# Designing a minibinder for ribonuclease P protein

The target is the ribonuclease P protein component from Candidatus Midichloriaceae.

Target sequence: MTKSSVYNELLLNSNKVVGKYFVIVYKTNITKLDKKEELVNLNFGITASKKVGNAVKRNWCKRRIRLLVNQINIKDFTKTFYINIIARKFMIDKSFSLLKKDFDFCIKKITNYEKKSN

Starting binder: EEYPYNLNIYYFDFDEDFDFDDFDFGDDDFDEAFALALLIIAAENGGPDEYTVSDETVRKLLRLLRRLAQ

This is the structural model for those sequences.
Amino acid sequence: MTKSSVYNELLLNSNKVVGKYFVIVYKTNITKLDKKEELVNLNFGITASKKVGNAVKRNWCKRRIRLLVNQINIKDFTKTFYINIIARKFMIDKSFSLLKKDFDFCIKKITNYEKKSN
Amino acid sequence: EEYPYNLNIYYFDFDEDFDFDDFDFGDDDFDEAFALALLIIAAENGGPDEYTVSDETVRKLLRLLRRLAQ
Repeated sequence: MTKSSVYNELLLNSNKVVGKYFVIVYKTNITKLDKKEELVNLNFGITASKKVGNAVKRNWCKRRIRLLVNQINIKDFTKTFYINIIARKFMIDKSFSLLKKDFDFCIKKITNYEKKSN
Repeated sequence: EEYPYNLNIYYFDFDEDFDFDDFDFGDDDFDEAFALALLIIAAENGGPDEYTVSDETVRKLLRLLRRLAQ
């Protein structure tokens, strides 16, 4: 598989959920048709760029998102996923309960999509 | 609980000391594709369960993705 082919596949086959405080880009791995998977790999990315501010603010965002990832019900996922959670500047200084409410709503959209694809 | 799970966590952070002006993300769709590509590459390279992707790796991937997008 060429590098150009990999890039095109990512662009054509990725999905996005936009929340108040997060943008979540995700993809499920369905390209290994003849390989038997014995476990589900959940791959979470936690991304903070200069769009959210300086290093202190970026670290704040990443720490909060890590706590939210800890609370995901991983049993709602039945196949391997790549889920990159991108902090939005609007999450700065929000309470954890507001962040969790929005995060759970975003995650629910991803798990509902998986159920429909079955 | 019937399925075995492996949970991997990757941090992507753009350091203030790293000059991103040469690699501006500009386009939101490109930023999103790049973020997903970074995650997939990190996961396929088989690092520890949780780690921070280096600024050097991020910069190389930005250059690669810009070339592929042209």

All structures here are modeled, so every binding effect is a prediction rather than a measurement.

Round 1. The A33S, E50Q variant shows essentially unchanged predicted binding, and the starting design remains the running best. Binder Ser33 rests against target Leu11 just as alanine does. Neutral Gln50 gives up the glutamate's salt bridge to target Arg66, while binder Asp17 gains one to target Lys50, which may compensate.

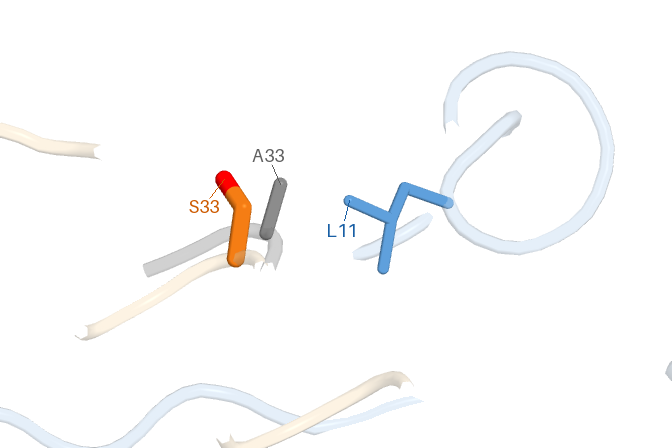
A33S beside target Leu11, with the old side chain gray, the new one orange and target residues blue. In every panel, a dashed line is a polar contact in that particular model; the discussion ignores those that don't recur across predictions.

Round 2. The predicted outcome for N6R with I40V is a gain, and the pair becomes the running best. Binder Arg6 drops a hydrogen bond to target Asn41 but keeps the backbone pairing with target Val40 and Leu42, which needs no particular side chain. The smaller binder Val40 leaves target Leu10 and stays on Tyr82. These contacts do not explain the gain.

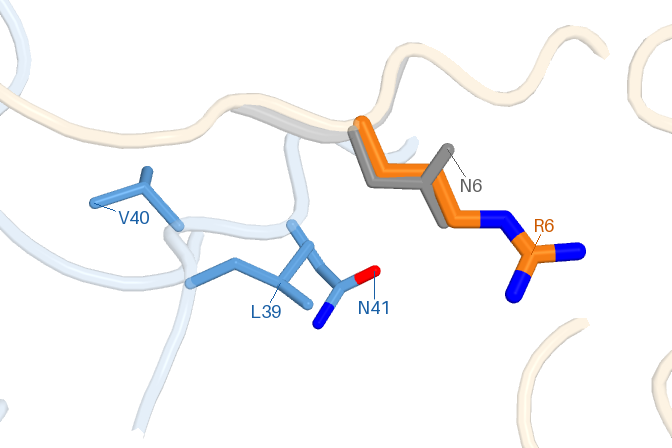
N6R near target Leu39, Val40 and Asn41.

Round 3. Set against the running best, F20L with I41R is predicted to bind better, and both edits are kept. Binder position 20 has no stable contact before or after, and Arg41 only grazes target Tyr7. The benefit may be indirect: binder Phe23 and Gly26 gain backbone hydrogen bonds to target Lys51 and Lys16, and binder Phe25 meets target Ile86.

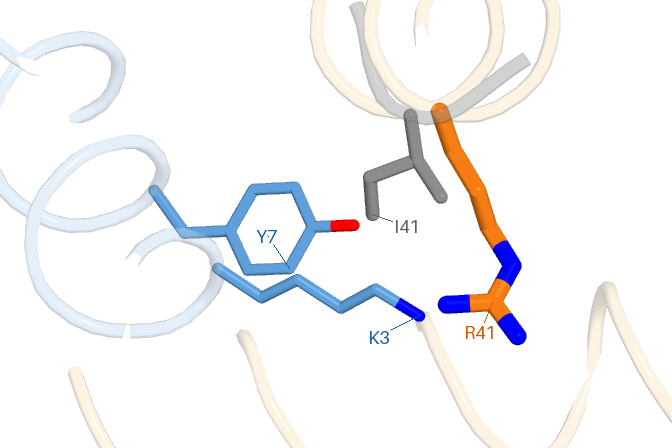
I41R near target Lys3 and Tyr7.

Round 4. The A37D, V40A variant is predicted to bind the target far worse and is dropped. Binder Ala37 lies against target Tyr7, a contact aspartate loses, while Ala40 hardly reaches target Tyr82, which valine covers. Adding charge to this nonpolar helix face and thinning its packing could both be costly.

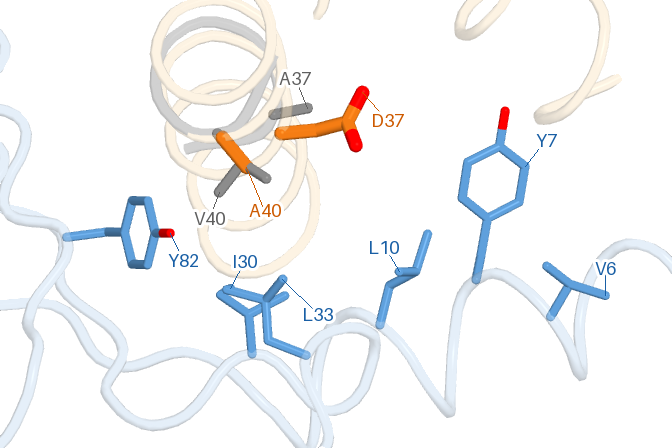
V40A and A37D among target Val6, Tyr7, Leu10, Ile30, Leu33 and Tyr82.

Round 5. Should F12Y and A37Y be adopted, the target is expected to be held far more weakly, so neither is kept. The model finds no reliable placement for this binder. In the running best, binder Phe12 lies over target Gly45 and Thr47, and Ala37 against target Tyr7. The added hydroxyl at 12 or the bulky ring at 37 may not fit.

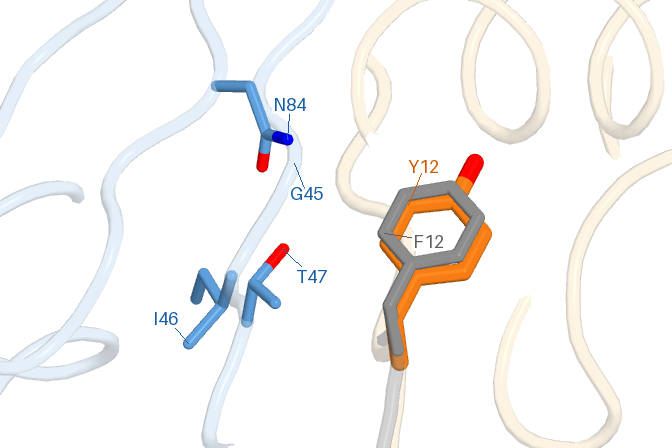
F12Y near target Gly45, Ile46, Thr47 and Asn84.

Round 6. The F23Q, L39V variant shows better predicted binding and becomes the running best. Binder position 23 loses its backbone hydrogen bond to target Lys51. Binder Val39 keeps leucine's contacts with target Asn43, Tyr82 and Asn84 but withdraws from Phe44, Gly45 and Ile83. Binder Tyr10 now packs against and hydrogen-bonds to target Asn43, perhaps because the shorter valine leaves it room.

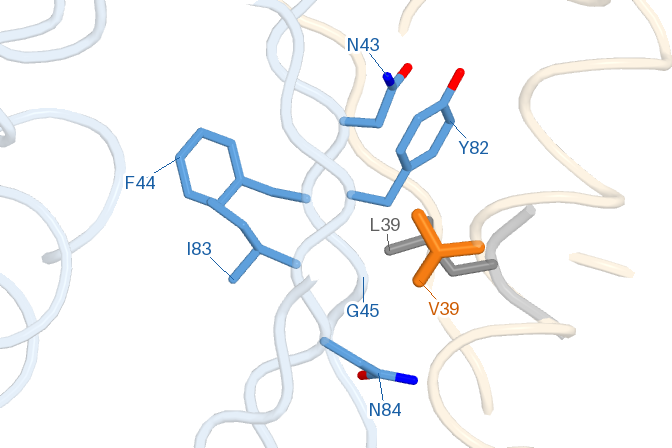
L39V near target Asn43, Phe44, Gly45, Tyr82, Ile83 and Asn84.

Round 7. For Y5E with L36M, the computed outcome is a loss, and the running best stands. Binder Tyr5 nestles among target Val40, Leu42, Ile74 and Lys75 and hydrogen-bonds to the Phe77 backbone. Glutamate keeps only Ile74, and neighboring binder residues let go of target Val40. Binder Met36 largely preserves leucine's packing, trading target Ser14 for Tyr82, so the missing ring is the likelier cause.

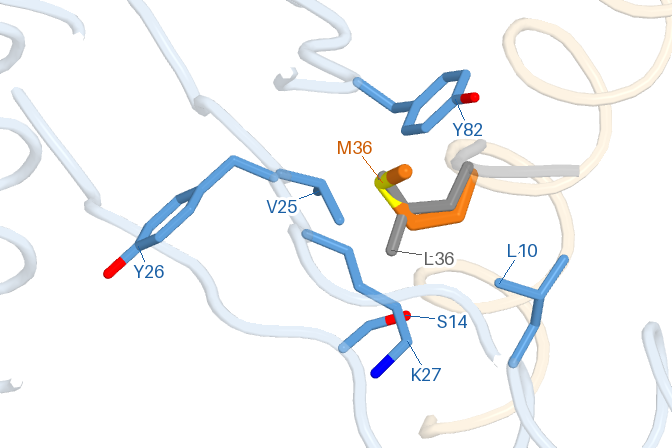
L36M among target Leu10, Ser14, Val25, Tyr26, Lys27 and Tyr82.

Round 8. Compared with the running best, F18W, L36R and A37V together are predicted to be far worse and are discarded. No dependable complex emerges. Binder Phe18 only brushes target Lys51, whereas Leu36 fills a site lined by target Leu10, Ser14, Val25, Tyr26 and Lys27. Burying a charge there is a plausible problem, as is enlarging binder Ala37 against target Tyr7.

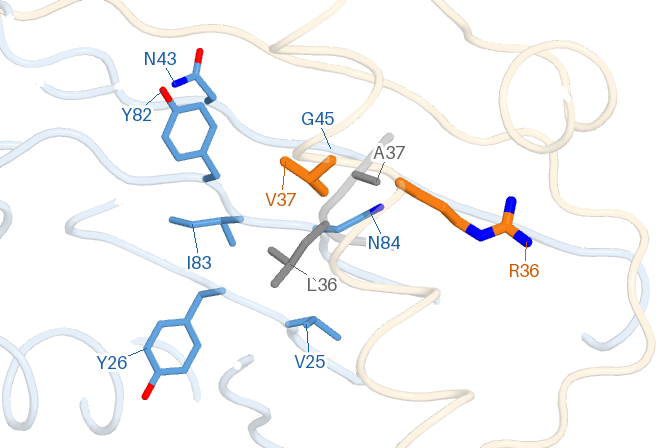
L36R and A37V, with the variant laid onto the earlier design's pose, near target Val25, Tyr26, Asn43, Gly45, Tyr82, Ile83 and Asn84.

Round 9. The E2L, E32F, V39A variant binds the target far worse in the prediction and is set aside. Its position on the target is uncertain. Binder Glu2 is peripheral, but Glu32 hydrogen-bonds to target Ser14 and forms a salt bridge with Lys16, and phenylalanine can do neither. Alanine at binder position 39 also offers less surface to target Tyr82.

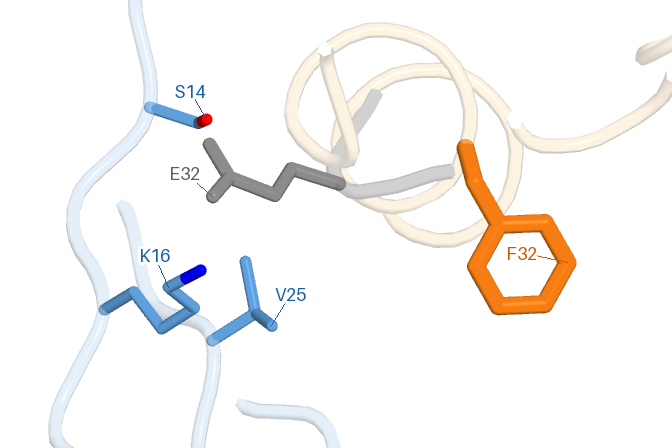
E32F, with the variant laid onto the earlier design's pose, near target Ser14, Lys16 and Val25.

Round 10. With L7R and L36V, the target is expected to be held far more weakly, and the running best stays. No credible binding arrangement is found. Arginine puts a charge where binder Leu7 meets the ring of target Phe44. Valine at binder position 36 may be too short to span the site around target Val25.

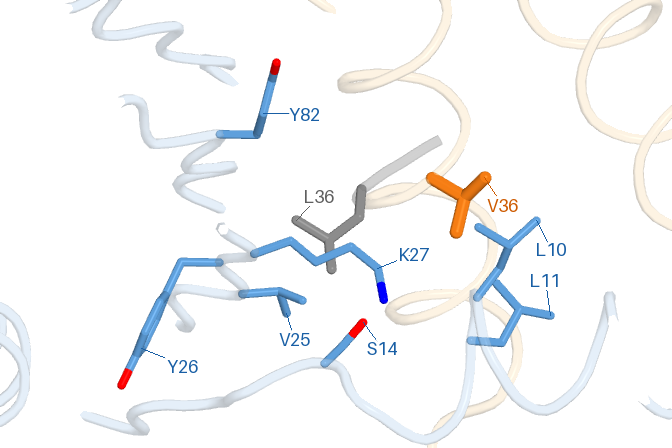
L36V among target Leu10, Leu11, Ser14, Val25, Tyr26, Lys27 and Tyr82.

Round 11. The Y11E, V40I, L68E variant shows poorer predicted binding and is not kept. Binder Glu11 retains tyrosine's contacts with target Ile46 and Lys62 and adds salt bridges to Lys62 and Arg66. Binder Ile40 regains target Leu10, and Glu68 hydrogen-bonds to target Ser4. However, binder Ile9 loses target Phe44, and Tyr10 its hydrogen bond to target Asn43. Exposed salt bridges compete with water and may not repay such losses.

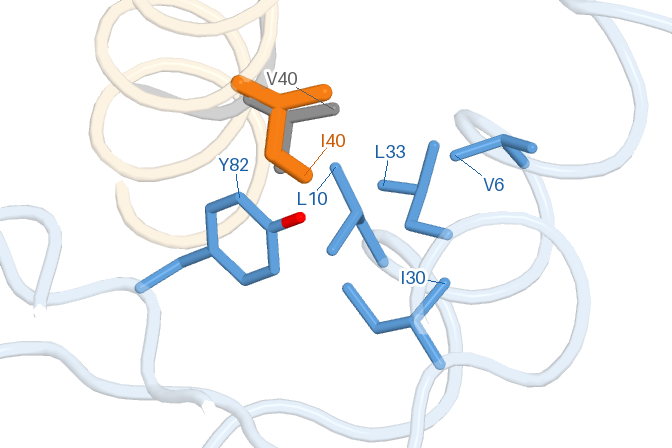
V40I among target Val6, Leu10, Ile30, Leu33 and Tyr82.

Round 12. The predicted outcome for L20Q with L64M is a wash, leaving the running best in place. Binder Leu20, which by now touches target Ile86, loses that contact as glutamine. Binder Met64 sits against target Tyr7 as leucine does. The loop's contact with Ile86 therefore seems dispensable.

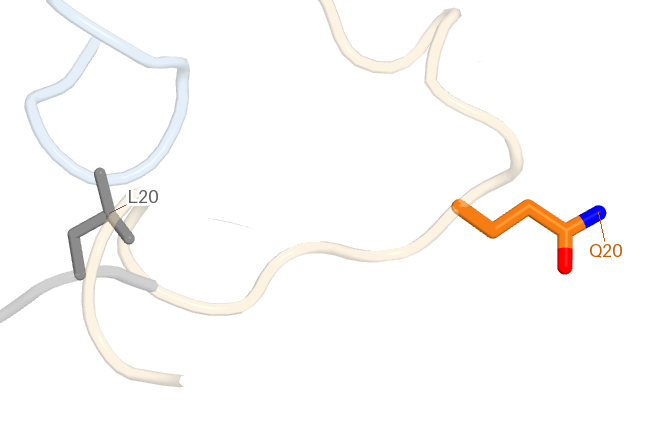
L20Q, with the old binder laid onto the new pose and no target residue close enough to draw.

Round 13. Relative to the running best, E2S, D21A and L36M together are computed to be about equivalent and are not carried forward. Binder Ser2 loses a faint contact with target Lys75, and Ala21 gives up a salt bridge to target Arg88. Binder Met36 again trades target Ser14 for Tyr82. Methionine appears tolerated, which strengthens the case against Y5E in round 7.

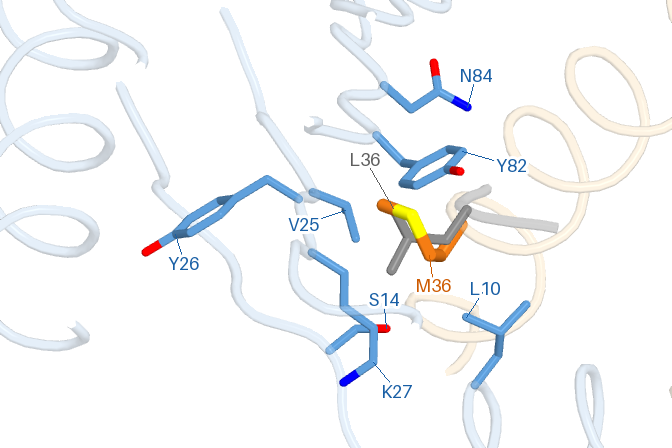
L36M among target Leu10, Ser14, Val25, Tyr26, Lys27, Tyr82 and Asn84.

Round 14. The L7E, L36A variant is predicted to bind far worse and is dropped. The model cannot settle on a complex. As in round 10, a charge replaces binder Leu7 beside target Phe44, and a shorter side chain replaces binder Leu36 beside target Val25. Both charge signs fare badly, but always with a shortened residue 36, so the effects cannot be separated.

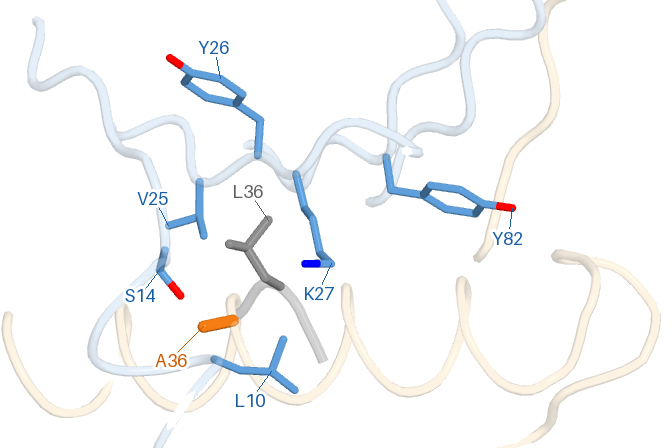
L36A among target Leu10, Ser14, Val25, Tyr26, Lys27 and Tyr82.

Round 15. Should Y5E and R6N be adopted, the predicted hold on the target weakens, so the running best stands. Binder Glu5 abandons the tyrosine's site and merely skims target Leu39. Binder Asn6 keeps its backbone pairing with target Leu42 but loses arginine's contacts with Leu39 and Val40. Both Y5E variants loosen this end of the strand, suggesting that the ring anchors it.

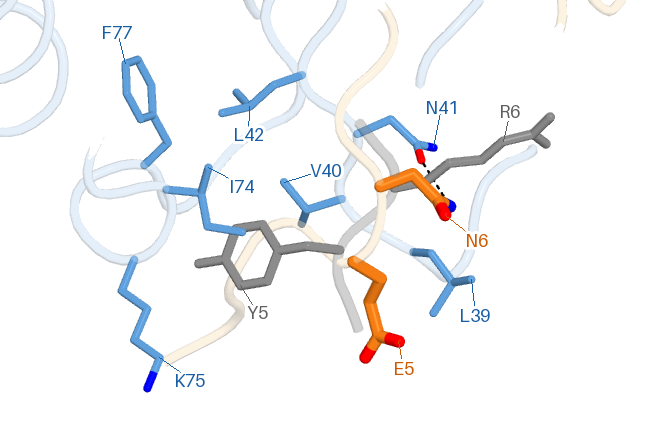
R6N and Y5E near target Leu39, Val40, Asn41, Leu42, Ile74, Lys75 and Phe77.

Round 16. The F18I, E32Q, L36M variant shows better predicted binding and becomes the running best. Binder position 18 stays marginal. Binder Gln32 gives up the salt bridge to target Lys16, but its amide, a donor as well as an acceptor, hydrogen-bonds to both the side chain and backbone of target Ser14. Binder Met36 trades target Leu10 for Tyr82, and Phe14 regains backbone pairing with target Ala48. No single edit can be credited.

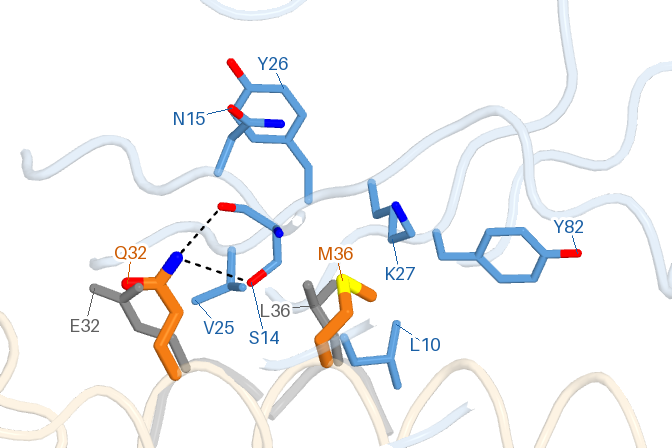
L36M and E32Q among target Leu10, Ser14, Asn15, Val25, Tyr26, Lys27 and Tyr82.

Round 17. For Y10F with Y11V, the computed outcome is a large loss, and neither is kept. Binder Phe10 preserves the backbone pairing but lacks the hydroxyl that bonds to target Asn43. Binder Val11 still touches target Ile46 and Lys62, with a smaller surface. Neighboring binder Ile9 loses target Phe44 and Arg66, and Phe12 loses target Thr47, suggesting a less well seated strand.

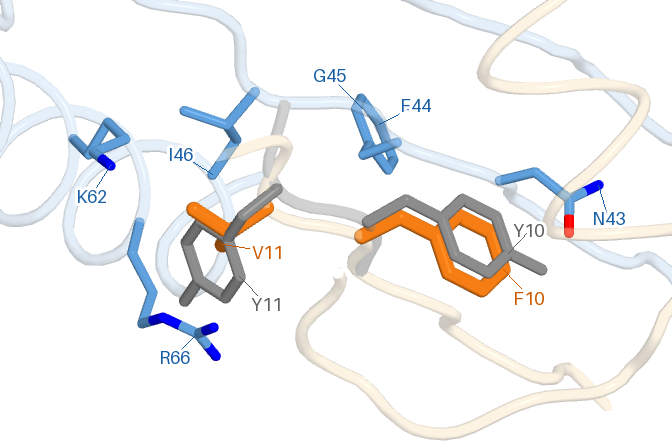
Y10F and Y11V near target Asn43, Phe44, Gly45, Ile46, Lys62 and Arg66.

Round 18. Against the running best, F14I, M36L and E44Q together are predicted to be far worse and are discarded. Binder Ile14 keeps phenylalanine's contacts and adds backbone pairing with target Lys50. Binder Leu36 adds target Leu10, and Gln44 settles against target Leu33. These local gains do not explain the result, though binder Tyr10 again loses its hydrogen bond to target Asn43, and Ile9 its contact with target Phe44.

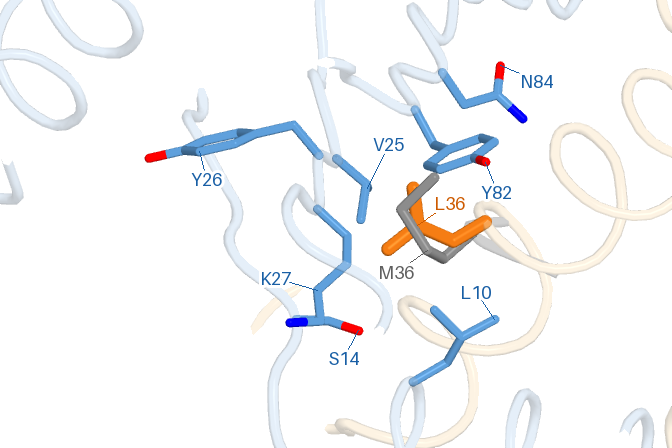
M36L among target Leu10, Ser14, Val25, Tyr26, Lys27, Tyr82 and Asn84.

The overall best is the round 16 design, carrying N6R, F18I, F20L, F23Q, E32Q, L36M, L39V, I40V and I41R. It is predicted to bind far better than the start, with a confidently modeled interface.

Final binder: EEYPYRLNIYYFDFDEDIDLDDQDFGDDDFDQAFAMALVVRAAENGGPDEYTVSDETVRKLLRLLRRLAQ

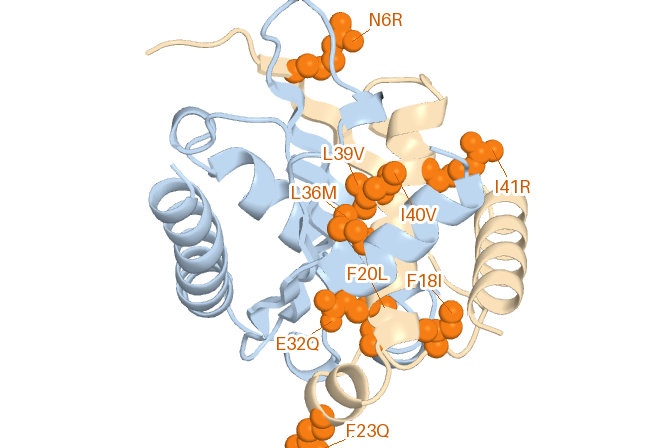
The final complex, with the target pale blue, the binder pale orange and side chains that differ from the start as orange spheres.

The predictions favor a binder strand that pairs with the target backbone from Val40 to Ala48. Along it, they favor Tyr5 near target Leu42 and Ile74, nonpolar Leu7 and Ile9 against target Phe44, Tyr10 bonded to target Asn43, and aromatic residues at 11 and 12. Binder Asp13 complements target Arg58 and Lys62.

On the binder's second helix, they favor a polar residue such as Gln32 for target Ser14, a long nonpolar residue (methionine or leucine) at 36 for target Val25, small Ala37, and valines at 39 and 40 against target Tyr82. Since the edits come in groups, these preferences are inferences. The predictions argue against placing charges on nonpolar patches, shortening residue 36, enlarging residue 37, cutting 39 or 40 to alanine, and trading the strand's tyrosines for glutamate, even when salt bridges result.